Our target was a flagellar protein from Jeotgalibacillus: MEHIRFNPIHTPPAAPVKKQPKQSGFADKLQQVLGEELKFSRHANERLASRNINITPDQWQRVSAKVSEADQKGVKDSLVLLDQAALIVSIQNRTVVTAIEKKDFNDQIFTGIDGTIILE

Our starting binder was an antibody Fv: VH: QVQLQQPGAELVKPGASVKLSCKASGYSHIFFELHWVKQRPGHGLEWIGEILPLLGPPNYNEKIQKKATLTADKSSSTAFMQLSSLTSEDSAVYYCARENMVNEYLVWGAGTTVTVSS VL: DILLTQSPAILSVSPGERVSFSCRASQSIGTNLHWYQQRTNGSPRLLIKYAYTPASGIPSRFSGSGSGTDFTLSINSVESEDIANYYCQQVNGAQLTFGSGTKLEIK

Computed backbone of the complex, before any changes:
Amino acid sequence: MEHIRFNPIHTPPAAPVKKQPKQSGFADKLQQVLGEELKFSRHANERLASRNINITPDQWQRVSAKVSEADQKGVKDSLVLLDQAALIVSIQNRTVVTAIEKKDFNDQIFTGIDGTIILE
Amino acid sequence: QVQLQQPGAELVKPGASVKLSCKASGYSHIFFELHWVKQRPGHGLEWIGEILPLLGPPNYNEKIQKKATLTADKSSSTAFMQLSSLTSEDSAVYYCARENMVNEYLVWGAGTTVTVSS
Amino acid sequence: DILLTQSPAILSVSPGERVSFSCRASQSIGTNLHWYQQRTNGSPRLLIKYAYTPASGIPSRFSGSGSGTDFTLSINSVESEDIANYYCQQVNGAQLTFGSGTKLEIK
Repeated sequence: MEHIRFNPIHTPPAAPVKKQPKQSGFADKLQQVLGEELKFSRHANERLASRNINITPDQWQRVSAKVSEADQKGVKDSLVLLDQAALIVSIQNRTVVTAIEKKDFNDQIFTGIDGTIILE
Repeated sequence: QVQLQQPGAELVKPGASVKLSCKASGYSHIFFELHWVKQRPGHGLEWIGEILPLLGPPNYNEKIQKKATLTADKSSSTAFMQLSSLTSEDSAVYYCARENMVNEYLVWGAGTTVTVSS
Repeated sequence: DILLTQSPAILSVSPGERVSFSCRASQSIGTNLHWYQQRTNGSPRLLIKYAYTPASGIPSRFSGSGSGTDFTLSINSVESEDIANYYCQQVNGAQLTFGSGTKLEIK
């Protein structure tokens, strides 16, 4: 399997596991709470670090669970709808690719996805 | 894996426009960022902007005068940057760079040398 | 605006020596800083991402450190192939910025 390894987000070379500073504090803090279940792209971290998207830890846990369920159903790339935001998630990589505030849903077209997860 | 093809050179006259291409070949992941970077002779790197095809409008460098319009054509796997109202200060090498948004693997094109000459 | 200042503009060292490149940000960017190498007539090459994580295929002699506003790229034993310009890039937020660069010369 040809694979680009790396470390999406990242660790000081000498630091303990998962205590490293990353591009922003949001994704690091969330992953500390949830363990290693979801990864976040740079773009997603930028969007989620703003106070405009306030997804609760409980909602993140539900997203993580639905990503696992979608993976078992063979979904590869999914739109995830929440009350306050939409996420685009690469299911098999468990990676949130981007986040979109509810106010920005207007007239959006999402292509390249093969699943939709709706959470309240 | 992914390789980016850019034309080697473009010669244009002051005041004209040019459309630079960046064609991806090889394995392609659908979630990627495509960046454009300018480098004048003897100067450093200047970020022009990025486009996330299928995921939203382009995002441009706010600190420089806007001369670039970024687009992408999904069917041909080609991204474009159109530069308008060219002056001698626009003579530069223009790179495209593509980052896989999932694994952060980054690939650069070889660059297109744009020469603005009367 | 996040300004990156690289110093010095030119480093001149002998083969086998250790060299360090400095990049300072005008405000805290956490670890959102990348390092690039660019050889003469070549495209930029990602060396270190997020301050200290080597990119795929990067020789172990390259390392990065720092957080906040002060960042360092190090080559622990310089080789002739390391003759190049080195740039930092901040990736903190939606507006990306490159530093002015440091040229490495080998005596």

Binder residues carry H: or L: for the heavy or light chain and are numbered sequentially along each; target residues have no prefix. All structures and effects on binding were computed from a model's view of the interface, and none was measured.

The site had three parts. A helix presented R42, H43 and E46, with R42 forming salt bridges to H:E33 and H:E50. A sheet offered hydrophobic I88 and V97 alongside acidic D77. A proline-rich stretch near the N-terminus, including H10 and P12, met the light chain.

At each step, substitutions were made in the best design so far, which we'll call the reference.

## Step 1: H:I30K, L:N92L, L:A94L

H:I30 lay against G112 and L:A94 against E46, while L:N92 had no steady partner. Grafting these substitutions onto the starting design improved its predicted grip, and the variant became the reference.

The pose shifted. H:K30 formed a salt bridge with D77, L:L94 packed against H43 and E46, and L:L92 grazed E46. Charge pairing and added hydrophobic surface could both have helped.

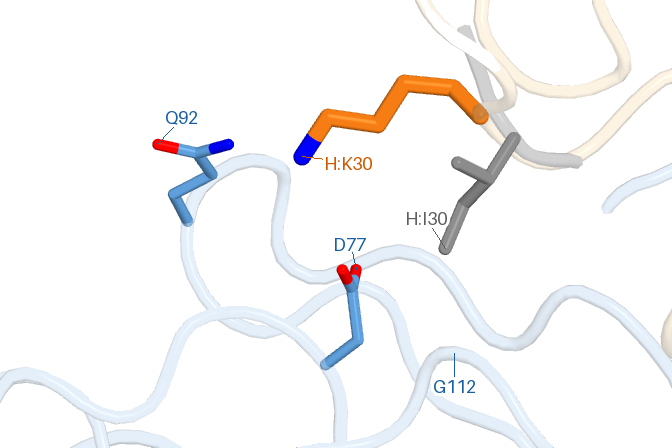
H:I30K near D77 and G112, with the old side chain gray, the new one orange and target residues blue. Throughout, dashed lines are the polar contacts of just the one model drawn; the description keeps to bonds found in a majority of the models.

## Step 2: H:E33L, H:V102I

H:E33 paired with R42 and hydrogen-bonded to H43; H:V102 rested on N93. With these substitutions, the binder was predicted to rank above the reference, so both were carried forward.

H:L33 still touched H43, and the longer H:I102 reached T95 as well as N93. Elsewhere, H:F31 gained S90, H:L54 gained I88, and H:L52 moved from H43 to T98. Broader packing across the sheet may have outweighed the lost polar bonds.

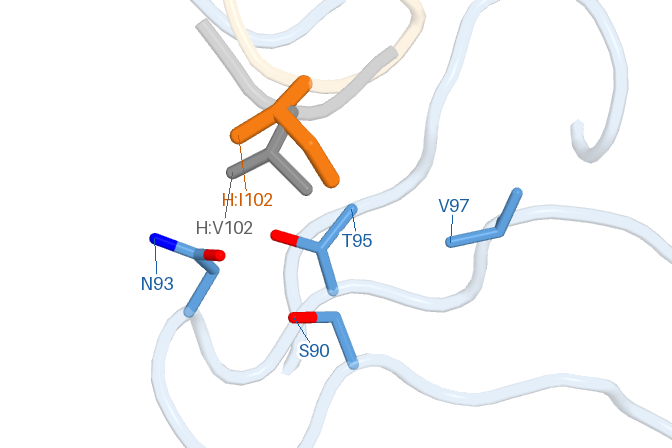
H:V102I beside S90, N93, T95 and V97.

## Step 3: H:K30P, H:F31H

H:K30 held D77 and the backbone of G112, while H:F31 covered D77, I88, S90 and V97. The predicted outcome was a loss of affinity, and the reference stayed.

Proline only brushed D77. Histidine hydrogen-bonded to D77 and kept V97, but gave up I88 and S90. The new bond apparently could not repay the lost salt bridge and hydrophobic cover.

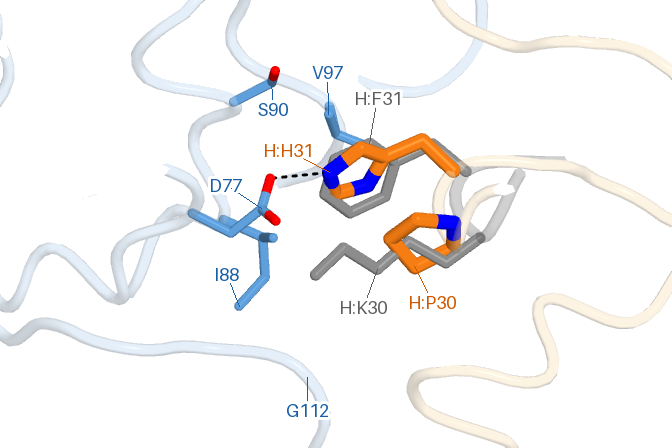
H:K30P and H:F31H with D77, I88, V97 and G112.

## Step 4: H:F31I, H:E104S, L:V91D, L:L94E

H:F31 sat on the sheet, H:E104 touched I9 and H10, L:V91 lay against R42, and L:L94 met E46 and R47. Computed binding strength for this variant was far lower than for the reference, and it was dropped.

No reliable pose emerged, so new contacts could not explain the result. Plausible costs included removing the aromatic ring, burying an aspartate and placing a glutamate beside acidic E46.

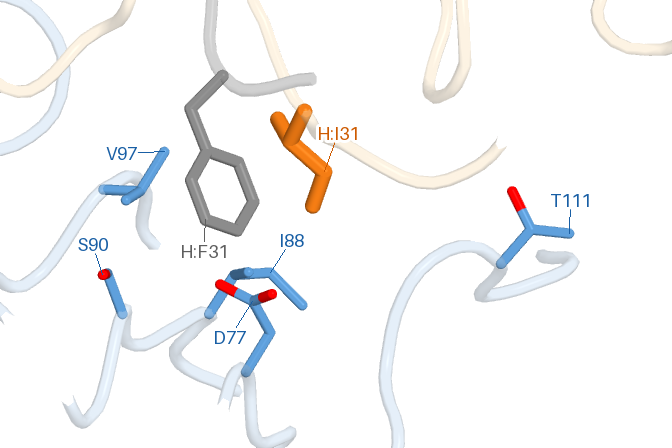
H:F31I with D77, I88, S90 and V97.

## Step 5: H:P57M, H:L106W, L:N32W, L:Q95P

H:P57 grazed Q108, and the other three residues had no lasting contact with the target. With the substitutions in place, binding was expected to increase, and all four entered the reference.

L:W32 spread across N7, P8, R42 and N45, linking the N-terminal stretch to the helix. H:M57 reached R47, and H:E99 gained packing against R42. H:W106 and L:P95 found no steady partners. Filling unused space around the helix was a likely benefit, though no substitution was tested alone.

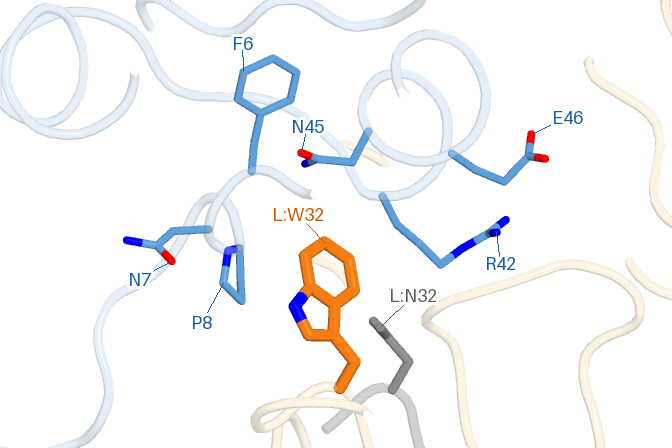
L:N32W among N7, P8, R42 and N45.

## Step 6: H:M101I, H:I102Q, L:T31G, L:W32L

H:M101 spanned H43 and V97, H:I102 covered N93 and T95, L:T31 brushed P8, and L:W32 joined loop to helix. Putting these substitutions into the reference greatly loosened its modelled grip, so none was kept.

In a shifted pose, H:I101 only skimmed S41 and V97. H:Q102 hydrogen-bonded to N93 but lost T95, and neither new light-chain residue held a contact. Losing both methionine's reach and tryptophan's broad face probably left the interface poorly filled.

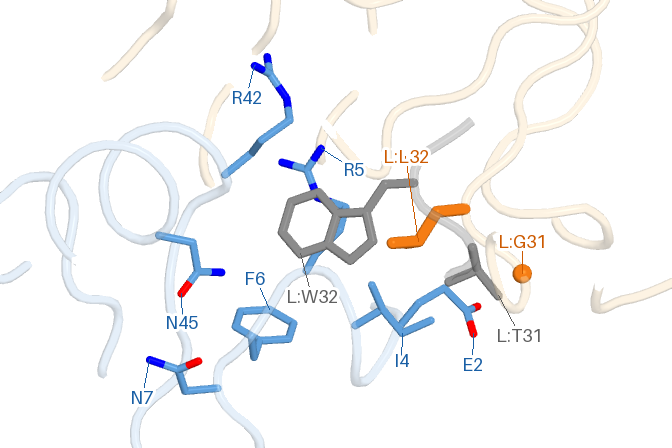
L:W32L and L:T31G near N7, R42 and N45.

## Step 7: H:L33F, H:L52K, L:Y50F, L:Y52F

H:L33 touched H43 and H:L52 touched T98, while L:Y50 lay on P8 and H10, and L:Y52 on P12. With these substitutions, the binder was predicted to rank far below the reference, which stood.

The binder moved. H:F33 contacted R42 and H43, and H:K52 met H43 with its positive charge close to R47. L:F50 lost contact, and L:F52 slid to A15. Charge repulsion, crowding at the helix and the missing tyrosine hydroxyls could each have contributed.

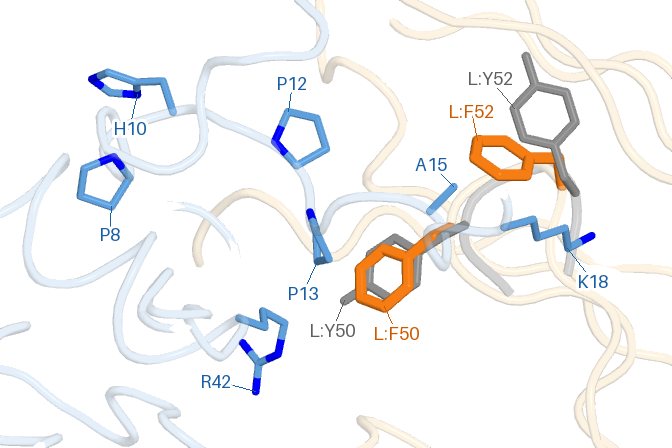
L:Y50F and L:Y52F alongside P8, H10, P12 and A15.

## Step 8: L:W32Y, L:Y52S, L:T53Q

L:W32 touched N7, P8, R42 and N45; L:Y52 and L:T53 rested on P12 and P13, respectively. Predicted binding strength seemed about level with the reference, which was retained.

L:Y32 made only glancing contact with P8 and N45, and the other two lost their partners. The contacts did not explain why this cost so little. Perhaps P12 and P13 were peripheral, and a smaller aromatic ring sufficed at L:32.

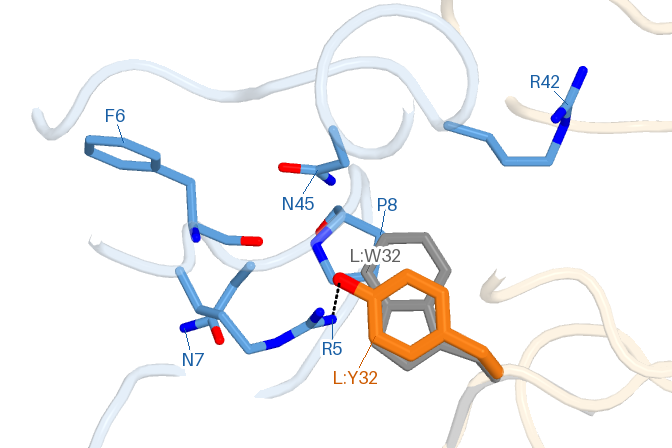
L:W32Y with N7, P8, R42 and N45.

## Step 9: H:L54R, L:Y50W, L:G93R, L:L94F

H:L54 packed against I88, L:Y50 against P8 and H10, and L:L94 against E46; L:G93 had no stable contact. Binding of this variant was expected to decrease relative to the reference, and it was set aside.

The pose changed, with H:R54 leaving I88 to hydrogen-bond to the T111 backbone. L:W50 lost the loop, L:R93 grazed A49, and L:F94 stayed on E46. As in step 3, trading packing on I88 for a polar bond may have been unfavorable, though losing L:Y50 could also have mattered.

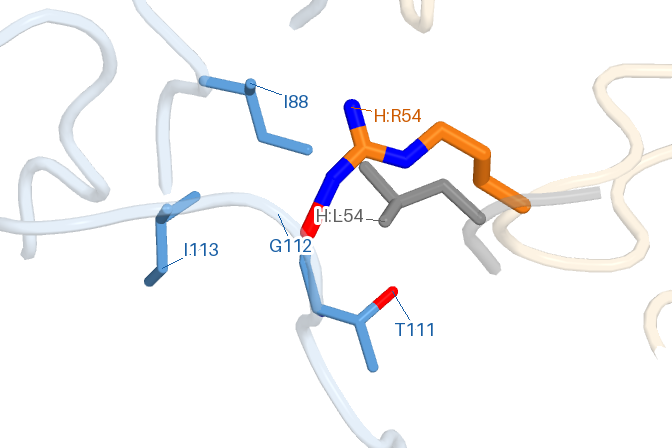
H:L54R near I88, T111 and G112.

## Step 10: H:M101R, H:I102Y, L:V91W

H:M101 lay against H43 and V97, H:I102 against N93 and T95, and L:V91 against R42. The prediction was a large loss of affinity, leaving the reference unchanged.

The variant could not be placed with confidence, so its contacts were unknown. All three side chains grew, which suggested overcrowding, and arginine also brought charge to a position facing hydrophobic V97.

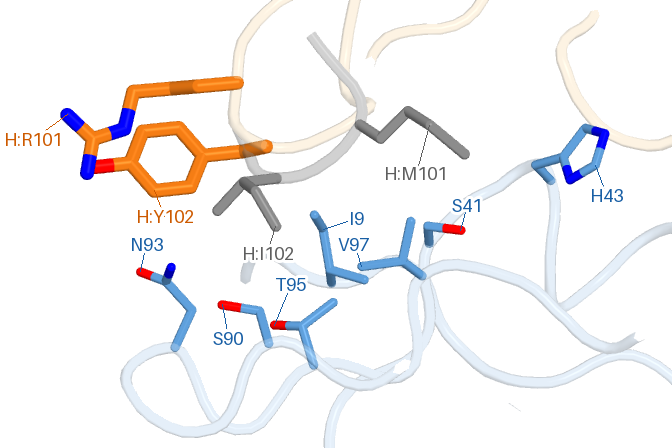
H:M101R and H:I102Y laid onto the reference pose, near H43, N93, T95 and V97.

## Step 11: H:N59Q, L:L96W

H:N59 lightly touched H43 and R51, and L:L96 just reached R42. Adding these substitutions loosened the predicted grip, so neither was carried forward.

H:Q59 hydrogen-bonded to R51, and L:W96 packed against R42. Both looked like gains, so the contacts left this outcome unexplained.

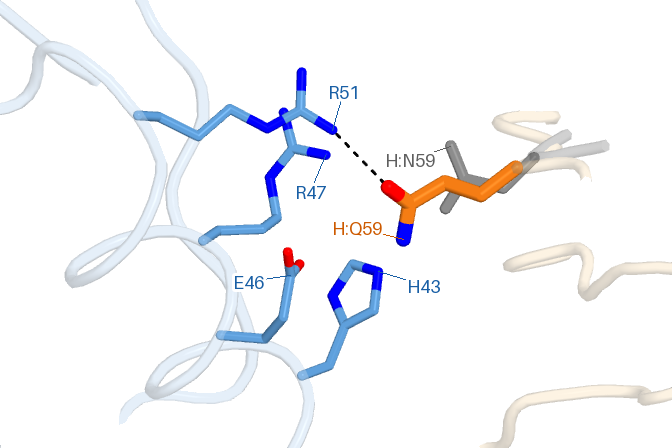
H:N59Q beside H43, E46, R47 and R51.

## Step 12: H:F31L, H:L55F, H:N103D

H:F31 covered D77, I88, S90 and V97, and H:L55 sat among I88, I100 and F110; H:N103 had no regular partner. With these substitutions, the binder ranked below the reference in predicted binding and was discarded.

In the altered pose, H:L31 kept only V97. H:F55 added Q108, and H:D103 remained unengaged. The shrunken footprint again suggested that phenylalanine suited H:31, although it was never replaced on its own.

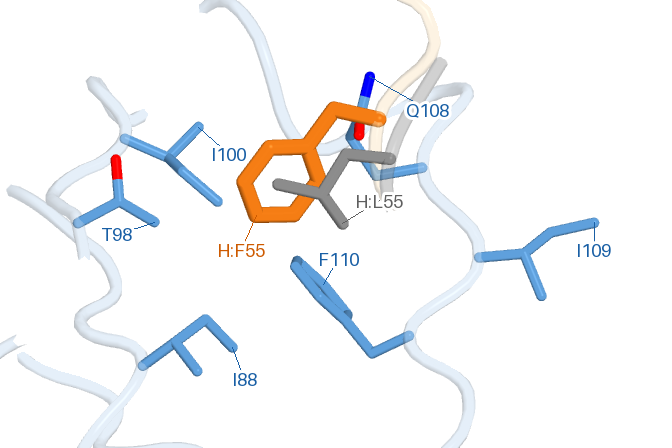
H:L55F among I88, I100, Q108 and F110.

## Step 13: H:E104W, L:P54V

H:E104 by now hydrogen-bonded to the R42 backbone, and L:P54 skimmed P13. Modelled binding strength appeared about equal to that of the reference, which remained in place.

The pose shifted, H:W104 packed against S41 and R42, and L:V54 had no steady contact. Packing may have compensated for the hydrogen bond, implying that H:104 did not need an acid.

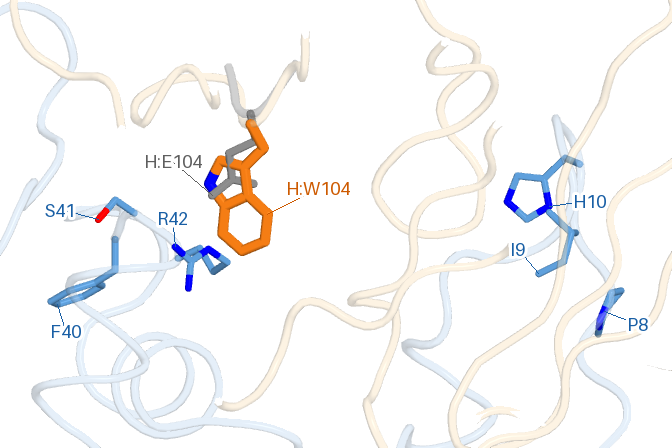
H:E104W near H10, S41 and R42.

## Step 14: H:L33V, L:L92N, L:L94A

H:L33 touched H43, while L:L92 and L:L94, here returned to their starting residues, touched R5 and E46, respectively. Binding was expected to stay roughly level, and the reference was kept.

H:V33 still reached H43 and L:A94 still reached E46, while L:N92 let go of R5. The two light-chain leucines thus seemed dispensable. That pointed toward H:K30 in step 1, but only indirectly, because the surrounding design had changed.

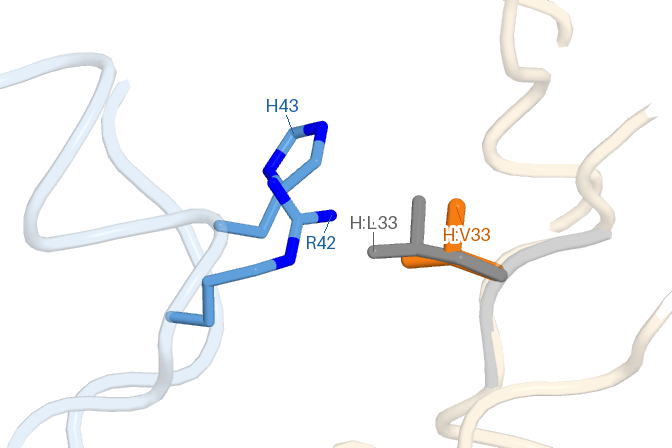
H:L33V beside R42 and H43.

## The resulting design

The best design came from step 5, and its predicted binding ranked far above that of the start: VH: QVQLQQPGAELVKPGASVKLSCKASGYSHKFFLLHWVKQRPGHGLEWIGEILPLLGMPNYNEKIQKKATLTADKSSSTAFMQLSSLTSEDSAVYYCARENMINEYWVWGAGTTVTVSS VL: DILLTQSPAILSVSPGERVSFSCRASQSIGTWLHWYQQRTNGSPRLLIKYAYTPASGIPSRFSGSGSGTDFTLSINSVESEDIANYYCQQVLGLPLTFGSGTKLEIK

It carried H:I30K, H:E33L, H:P57M, H:V102I, H:L106W, L:N32W, L:N92L, L:A94L and L:Q95P.

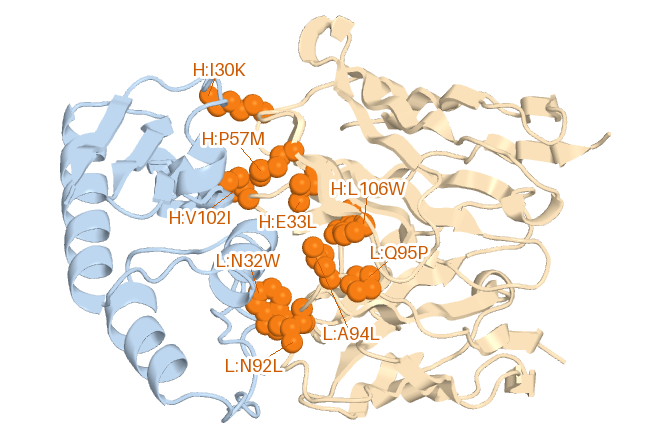
The final complex, with the target pale blue, the binder pale orange and side chains that differ from the start as orange spheres.

So what did this target want? Substitutions always came in groups, so each preference is an inference. On the sheet, the predictions favored hydrophobic cover with a matched charge: lysine at H:30 for D77, phenylalanine at H:31 over I88 and V97, and leucines at H:52, H:54 and H:55. Flexible methionine suited H:101, and isoleucine suited H:102.

At the helix, they favored H:E50 and H:E99 pairing with R42, compact aliphatic residues at H:33, L:91 and L:96, and methionine at H:57 against R47. Toward the N-terminal stretch, they favored an aromatic ring at L:32 and tyrosine at L:50. H:104, L:52, L:53, L:92 and L:94 tolerated some variation.

They argued against polar replacements over I88, like charges beside R47 or E46, and extra bulk at H:101, H:102, L:91 or L:96.